# Shaping a minibinder against ThiS

A methionine sits in a loop on the thiamine biosynthesis protein ThiS, its flexible, greasy side chain bordering a patch of β-strand rich in alanine and valine. An arginine and an aspartate lie nearby. This is the site addressed by our helical, 94-residue minibinder.

The target: MEVSLNGESITLSNESLREALCEIGYDPEQQGIAVAINMSVVPRSEWSETNICNGDRIDIVGGKQGG

The starting binder: NKLKKSQKHKIVKQAILIYESFLDVDAKELTKIINSVDVDKLDDEELVKFVEKLAKVIAKTFAKDNDESDEAAEKLFNDIAKFLLRKAEELKNQ

All structures here are computer models, and all binding outcomes are predictions drawn from them, with nothing measured.

The binder initially lays helix 1 (Gln14 to Leu23) along the target's Gln31 to Ala34 and Val41. Binder helix 3 adds Phe62, while helix 4 (Phe83 to Glu90) faces the target's Ala36, Met39, Arg57, Asp59 and Val61. At each step, a script makes replacements in the parent sequence, the best design so far.

## Step 1: Q14N and F62M

The Q14N, F62M variant's predicted engagement with the target remains about steady. Binder Asn14, though shorter than glutamine, keeps the hydrogen bond to the target's Val41 backbone and adds one to that of Met39. Binder Met62 covers the target's Gln31 and Gly32 as phenylalanine does. Elsewhere, binder Lys10 gains contact while Lys87 and Glu90 lose it, so the changes may cancel. The parent sequence stays.

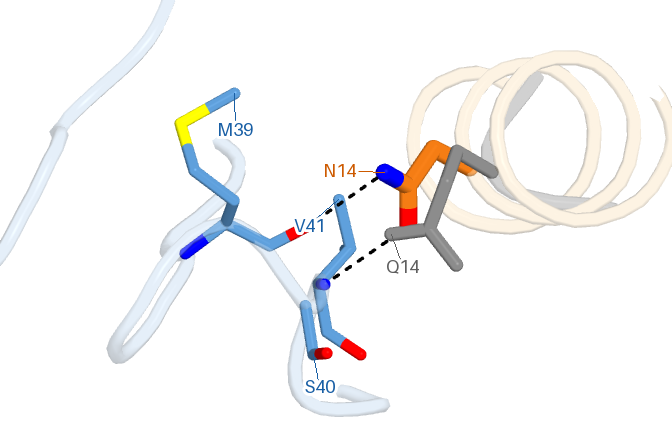
Q14N beside target Met39, Ser40 and Val41, with the old side chain gray, the new one orange and target residues blue. Only one of the repeated predictions is pictured each time, with dashes for its possible hydrogen bonds; only those that persist from model to model count as bonds in the text.

## Step 2: F22M, L23F, L76F and R86Q

The predicted verdict on F22M, L23F, L76F and R86Q is a loss. Binder Phe22 spreads over the target's Gly32, Ile33, Ala34, Val61 and Gly62, whereas the narrower methionine misses Ala34 and Gly62. Binder position 23 also loses its backbone hydrogen bond to target Gln31. New contacts, from binder Phe76 to target Gly62 and binder Gln86 to target Arg57, apparently do not compensate.

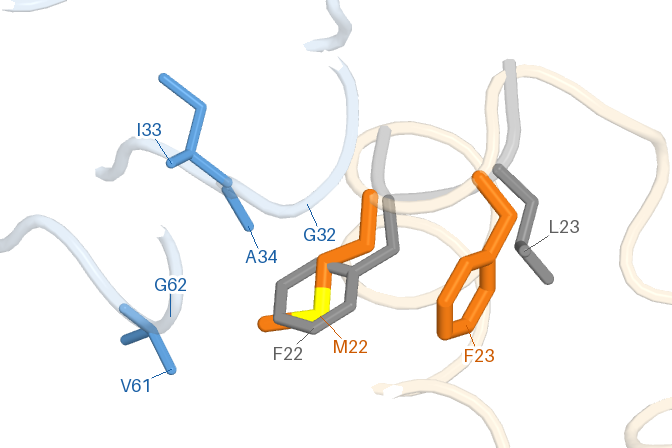
F22M and L23F near target Gly32, Ile33, Ala34, Val61 and Gly62.

## Step 3: F22H, D24A, F83L and E90K

The modelled interface after F22H, D24A, F83L and E90K is much less stable. Binder His22 adds hydrogen bonds to the target backbone but puts a polar ring on a largely nonpolar patch. Binder Leu83 falls short of the target's Met39 and Val41, both reached by phenylalanine. The binder's acids at 24 and 90 also go, and with them contacts to target Arg44 and Arg57. Any of these could contribute.

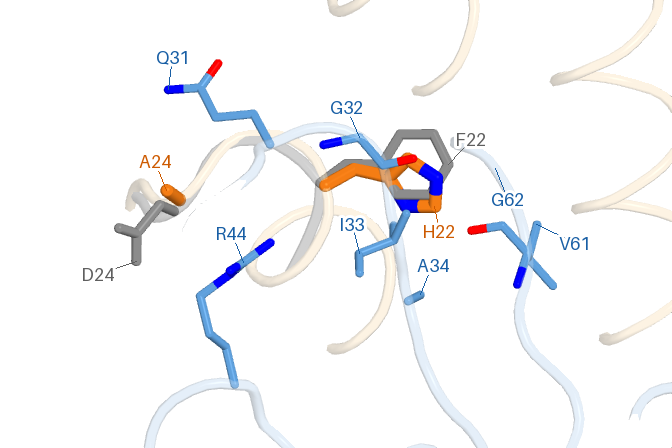
F22H and D24A among target Gln31 to Ala34, Arg44 and Val61.

## Step 4: I18S and S21N

With I18S and S21N, the binder is expected to bind far less strongly. In the parent sequence, Ile18 rests on target Ala34 and Val41, and Ser21 hydrogen-bonds to the target's Ile33 backbone. Losing so much nonpolar bulk at 18 while enlarging a polar group at 21 may spoil the fit, but the variant has no reliable placement to inspect.

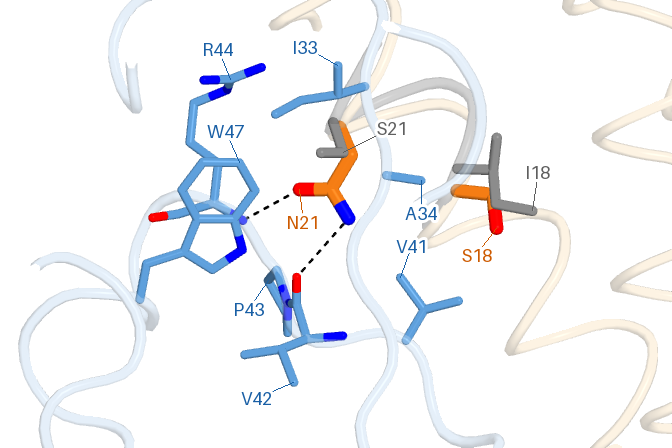
S21N and I18S with target Ile33, Ala34, Val41, Arg44 and Trp47.

## Step 5: F22W, L23V, I80V and E90P

If the binder takes on F22W, L23V, I80V and E90P, its predicted engagement is severely impaired. The model cannot settle on an arrangement, so causes are guesses. Tryptophan may crowd the patch under binder Phe22, and proline, lacking a backbone NH, may disturb helix 4.

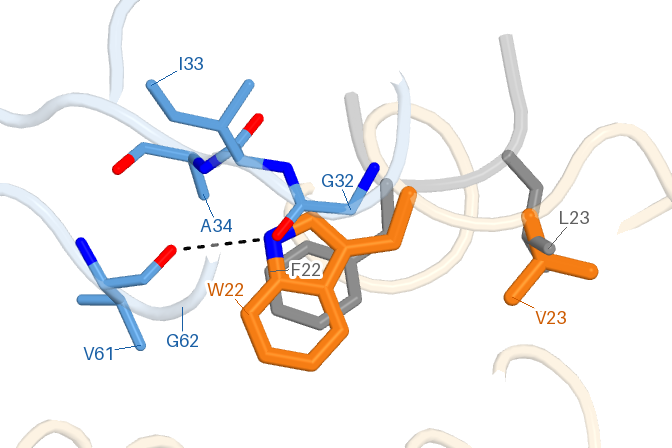
F22W and L23V beside target Gly32, Ile33, Ala34 and Val61.

## Step 6: F62H and F83L

According to the prediction, F62H and F83L make the binder much worse at holding the target. Binder His62 only grazes target Gly32, where phenylalanine covers both it and Gln31. Binder Leu83 keeps target Ala36 and Asp59 but gives up Met39, Val41 and Val61. Thinner nonpolar coverage in both places is a plausible cause, and several polar links vanish too.

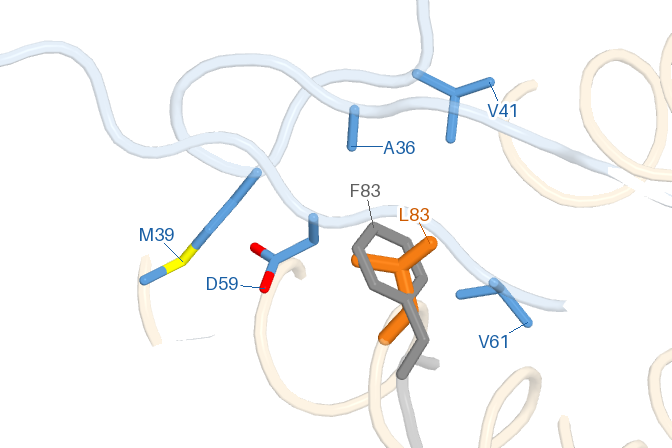
F83L facing target Ala36, Met39, Val41, Asp59 and Val61.

## Step 7: D65N, K75E, R86K and E90K

Predicted engagement holds roughly steady with D65N, K75E, R86K and E90K. Binder positions 65 and 75 have little contact before or after, and Lys86 behaves like the arginine it replaces. Binder Lys90 trades a salt bridge to target Arg57 for contact with Met39, suggesting that the bridge is dispensable. The starting design remains the parent sequence.

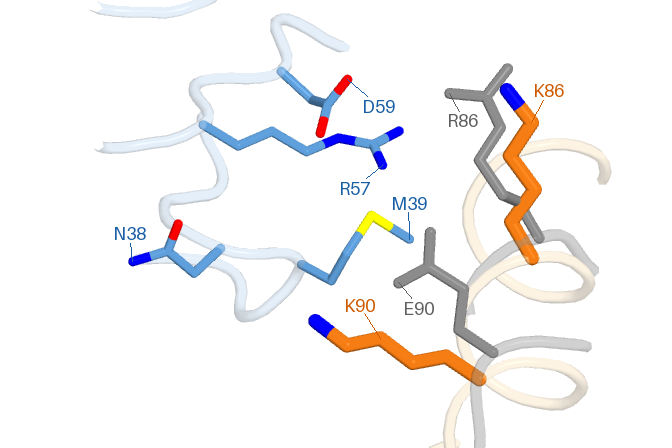
R86K and E90K near target Asn38, Met39, Arg57 and Asp59.

## Step 8: L17A and E90W

For L17A and E90W, the computed verdict is a loss. Binder Ala17 still touches target Val41, though with less surface than leucine offers. Binder Trp90 leaves target Arg57 for Met39, and binder Arg86 loses its contact with that methionine. Since step 7 tolerates losing the salt bridge, the small alanine or the bulky tryptophan seems the likelier cause.

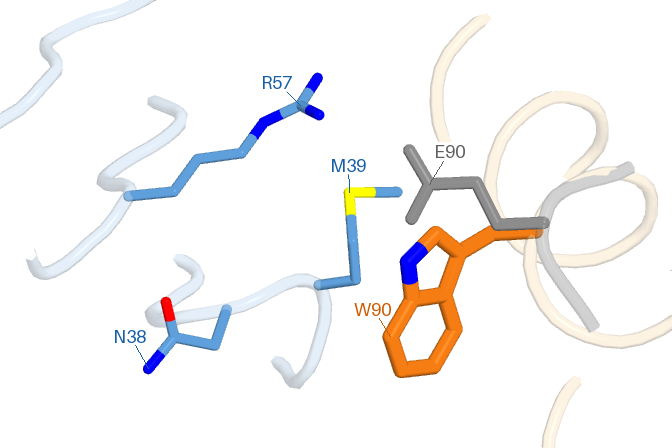
E90W beside target Asn38, Met39 and Arg57.

## Step 9: S21M, F83Y, R86Q and E90Q

After S21M, F83Y, R86Q and E90Q, the modelled interface is less stable. Binder Met21 gives up serine's hydrogen bond to target Ile33 but reaches Val41, Val42, Pro43 and Trp47. Binder Tyr83 keeps phenylalanine's contacts and bonds to the target's Met39 backbone. The two new glutamines engage target Arg57 weakly or not at all. With so much contact gained, the model offers no clear explanation.

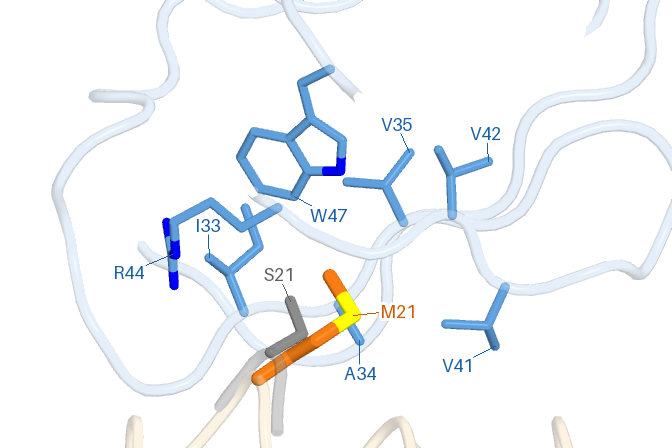
S21M among target Ile33, Ala34, Val41, Val42, Arg44 and Trp47.

## Step 10: Q14L, I18M, F22Y and F62Y

Edited by Q14L, I18M, F22Y and F62Y, the binder is predicted to bind much less strongly. Binder Leu14 cannot make glutamine's side-chain hydrogen bond, and Met18 leaves target Ala34 and Val41 for Val61. Both tyrosines find hydrogen bonds to target backbone, yet binder positions 21, 22 and 23 lose their original ones, suggesting that helix 1 sits less well.

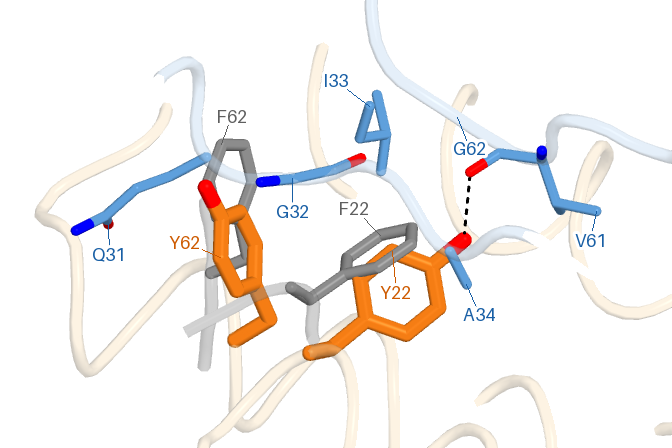
F22Y and F62Y around target Gln31 to Ala34, Val61 and Gly62.

## Step 11: S21P and L76S

S21P and L76S sharply impair the binder's expected engagement, and no trustworthy complex emerges. Proline removes Ser21's hydroxyl and may distort helix 1 where it meets the target. Binder Leu76 hardly reaches ThiS, so serine there might act through the binder's own fold.

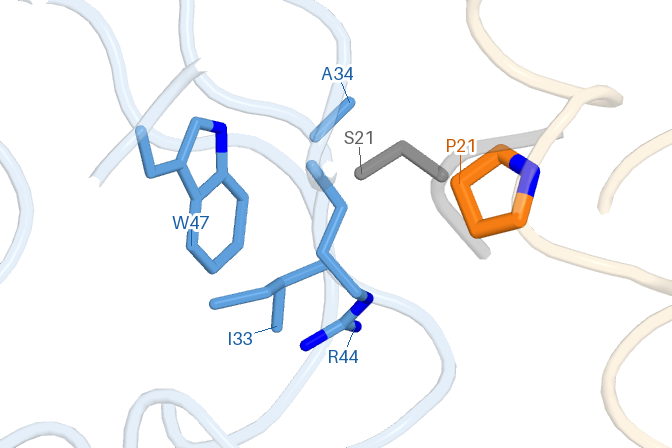
S21P near target Ile33, Ala34, Arg44 and Trp47.

## Step 12: S21I, F22V, F62Q and F83V

The prediction has S21I, F22V, F62Q and F83V making the binder far worse at holding ThiS. Binder Ile21 touches target Ile33 and Ala34 without serine's hydrogen bonds. The valines merely brush surfaces their phenylalanines cover, and binder Gln62 has no lasting contact. Target glycines and alanines offer little side chain, so the binder probably has to supply the bulk.

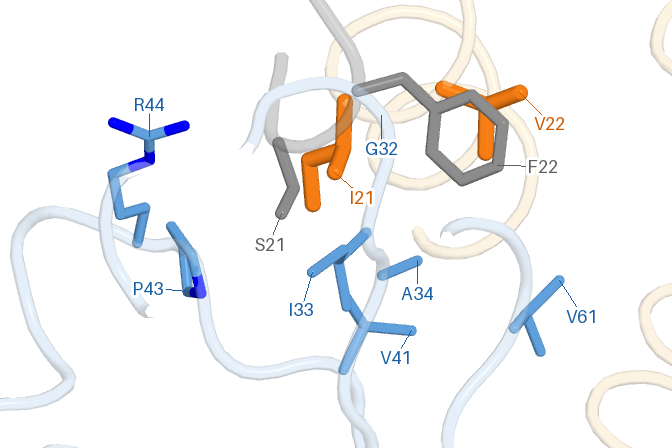
S21I and F22V against target Gly32 to Ala34, Val41, Arg44 and Val61.

## Step 13: K10Q, Q14N, S21L and K87L

With K10Q, Q14N, S21L and K87L, predicted engagement intensifies. Binder Leu21 gives up serine's bond to target Ile33 but lies against Ala34, Arg44 and Trp47, keeping its backbone hydrogen bond to Arg44. Binder Leu87 swaps lysine's hydrogen bond for packing across target Ala36, Met39 and Asp59. Binder Asn14 bonds as in step 1, and Gln10 makes only glancing contact.

Added nonpolar packing may outweigh the lost hydrogen bonds, which include those from the binder backbone at 22 and 23, although no replacement is tested alone. All four carry forward into the new parent sequence.

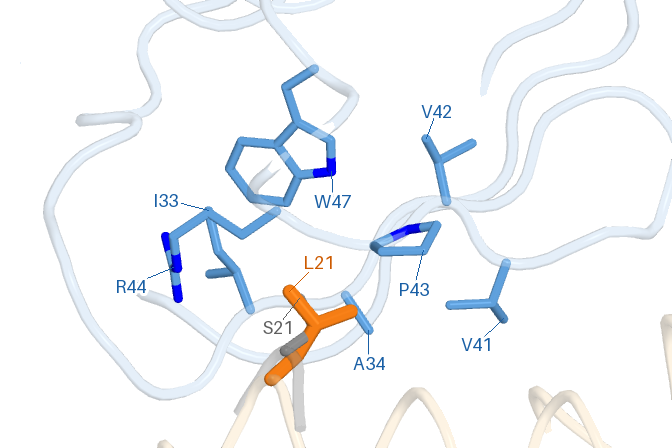
S21L beside target Ile33, Ala34, Val41, Arg44 and Trp47.

## Step 14: F22W and I80V

The predicted verdict on F22W and I80V is a heavy loss. Binder Trp22 keeps phenylalanine's partners and adds a hydrogen bond to the target's Ile33 backbone, while position 80 still only skims target Val61. However, binder Leu21 loses both target Trp47 and its bond to Arg44. The larger ring may push its neighbor out of place, though Val80 could also alter the binder's internal packing.

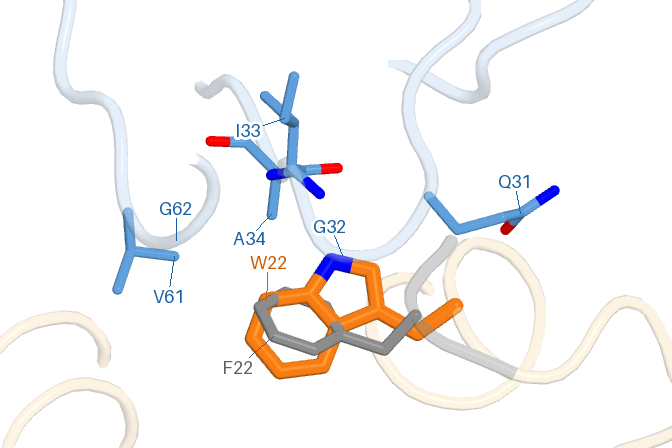
F22W over target Gln31 to Ala34, Val61 and Gly62.

## Step 15: N14H, I18F, I80Y and L87W

The computed interface after N14H, I18F, I80Y and L87W is far less stable. Each replacement puts a larger ring where a smaller side chain sits at or near the target. Crowding is a reasonable guess, but the variant's position is too uncertain to show it.

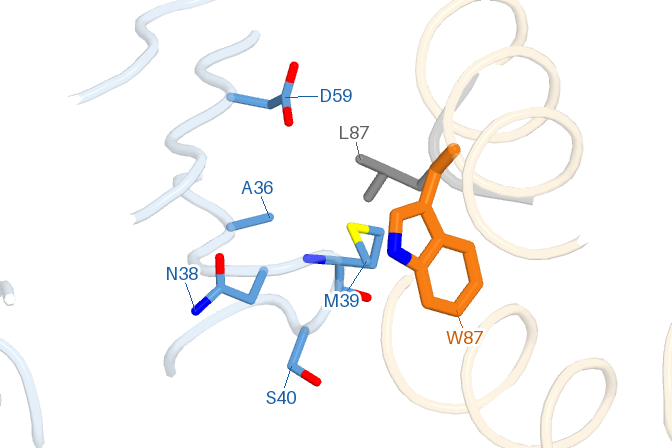
L87W, with the variant laid onto the earlier design's pose, near target Ala36, Met39 and Asp59.

## Step 16: Q10W, F22L, D24L and F83I

Given Q10W, F22L, D24L and F83I, the binder is expected to bind much more weakly, with no dependable docking. Binder positions 10 and 24 are peripheral in the parent sequence. The lost rings at 22 and 83, which both rest on target Val61, are the more obvious suspects.

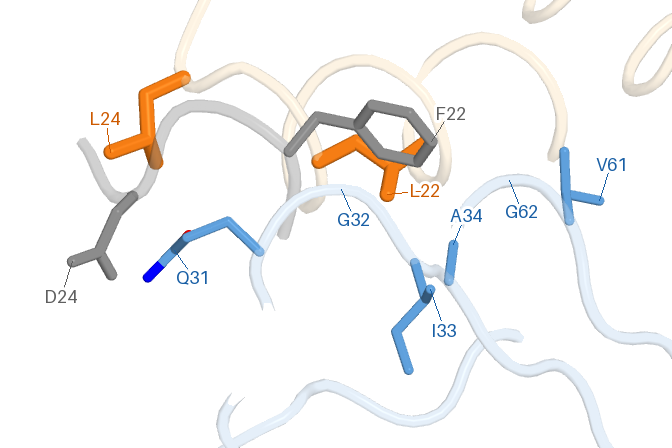
F22L and D24L near target Gln31 to Ala34 and Val61.

## Step 17: L21M, F83L, L87M and E90D

If the binder adopts L21M, F83L, L87M and E90D, its modelled engagement is greatly impaired. Binder Met21 touches more of the target than leucine does, but helix 4 gives ground. Its Leu83 loses target Val41 and Ile60, Met87 trades Ala36 and Asp59 for Val41, and Asp90 no longer reaches Arg57. Binder Asn14 also loses its hydrogen bonds. Extra reach at 21 apparently cannot offset these losses.

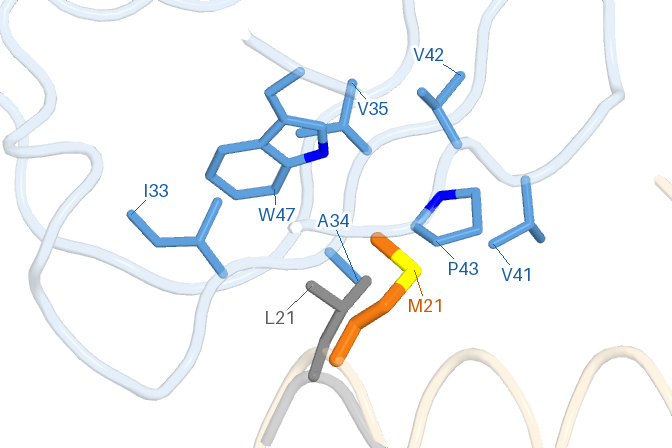
L21M among target Ala34, Val35, Val41 to Pro43 and Trp47.

## Step 18: I18W, L21Y, F83I and R86Y

By the prediction, I18W, L21Y, F83I and R86Y leave the binder far worse at holding the target. No convincing complex is found. Big rings at 18 and 21 may overfill the space over target Ala34, while the binder also gives up Phe83 and the salt bridge from Arg86 to target Asp59.

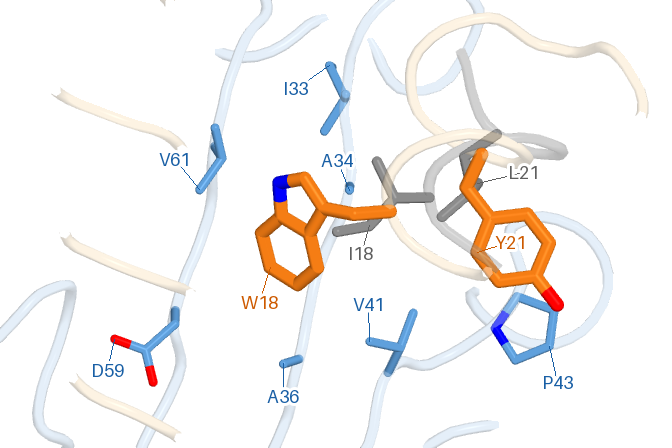
L21Y and I18W near target Ile33, Ala34, Val41, Pro43 and Val61.

## Step 19: I18T and E90Q

The I18T, E90Q variant's predicted engagement strengthens. Binder Thr18, branched like isoleucine but smaller, keeps target Ala34 and releases Val41. Binder Phe83 now also reaches target Ala34 and Ala36, perhaps using the freed room. Binder Gln90 stays on target Met39 without the Arg57 salt bridge. The two effects cannot be separated, and both replacements carry forward.

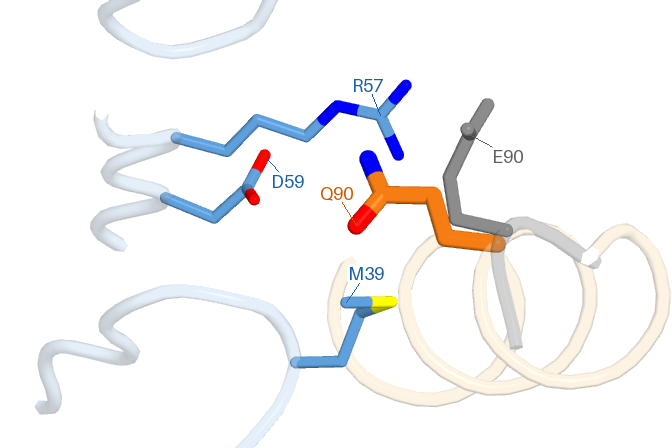
E90Q beside target Met39, Arg57 and Asp59.

## The resulting design

The best design overall comes from step 19 and carries K10Q, Q14N, I18T, S21L, K87L and E90Q. It is predicted to bind better than the start, with a confidently modelled interface.

Its sequence: NKLKKSQKHQIVKNAILTYELFLDVDAKELTKIINSVDVDKLDDEELVKFVEKLAKVIAKTFAKDNDESDEAAEKLFNDIAKFLLRLAEQLKNQ

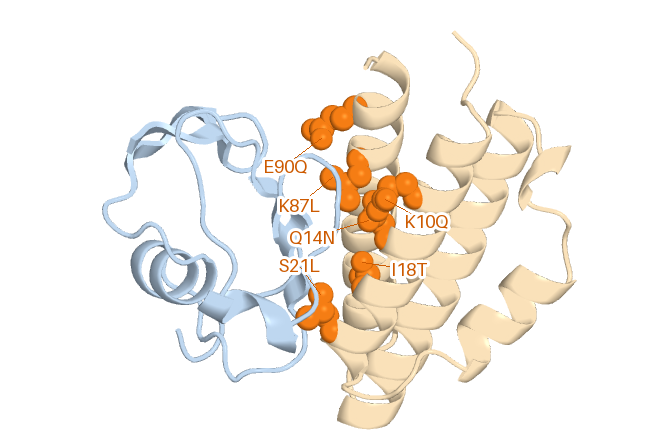
The whole final complex, with the target pale blue, the binder pale orange and side chains that differ from the start as orange spheres.

## What ThiS wants from a binder

The predictions favor phenylalanine at binder positions 22 and 83, covering the target's Gly32 to Ala36 stretch and Val61. Every variant replacing either fares worse, though always alongside other changes. They also favor leucines at binder 17, against target Val41 and Pro43, at 21, against Ala34, Arg44 and Trp47, and at 87, against Ala36 and Asp59.

Binder position 14 suits an amide that can hydrogen-bond to the target's Val41 backbone. Position 18 suits a modest branched side chain such as threonine, and 62 a nonpolar one over target Gly32. At the edge, binder Arg86 pairs with target Asp59, while position 90 can rest on target Met39 and needs no negative charge.

The predictions weigh against helical prolines, large rings at binder 18 and 21, and trading away either central phenylalanine, even for an extra hydrogen bond.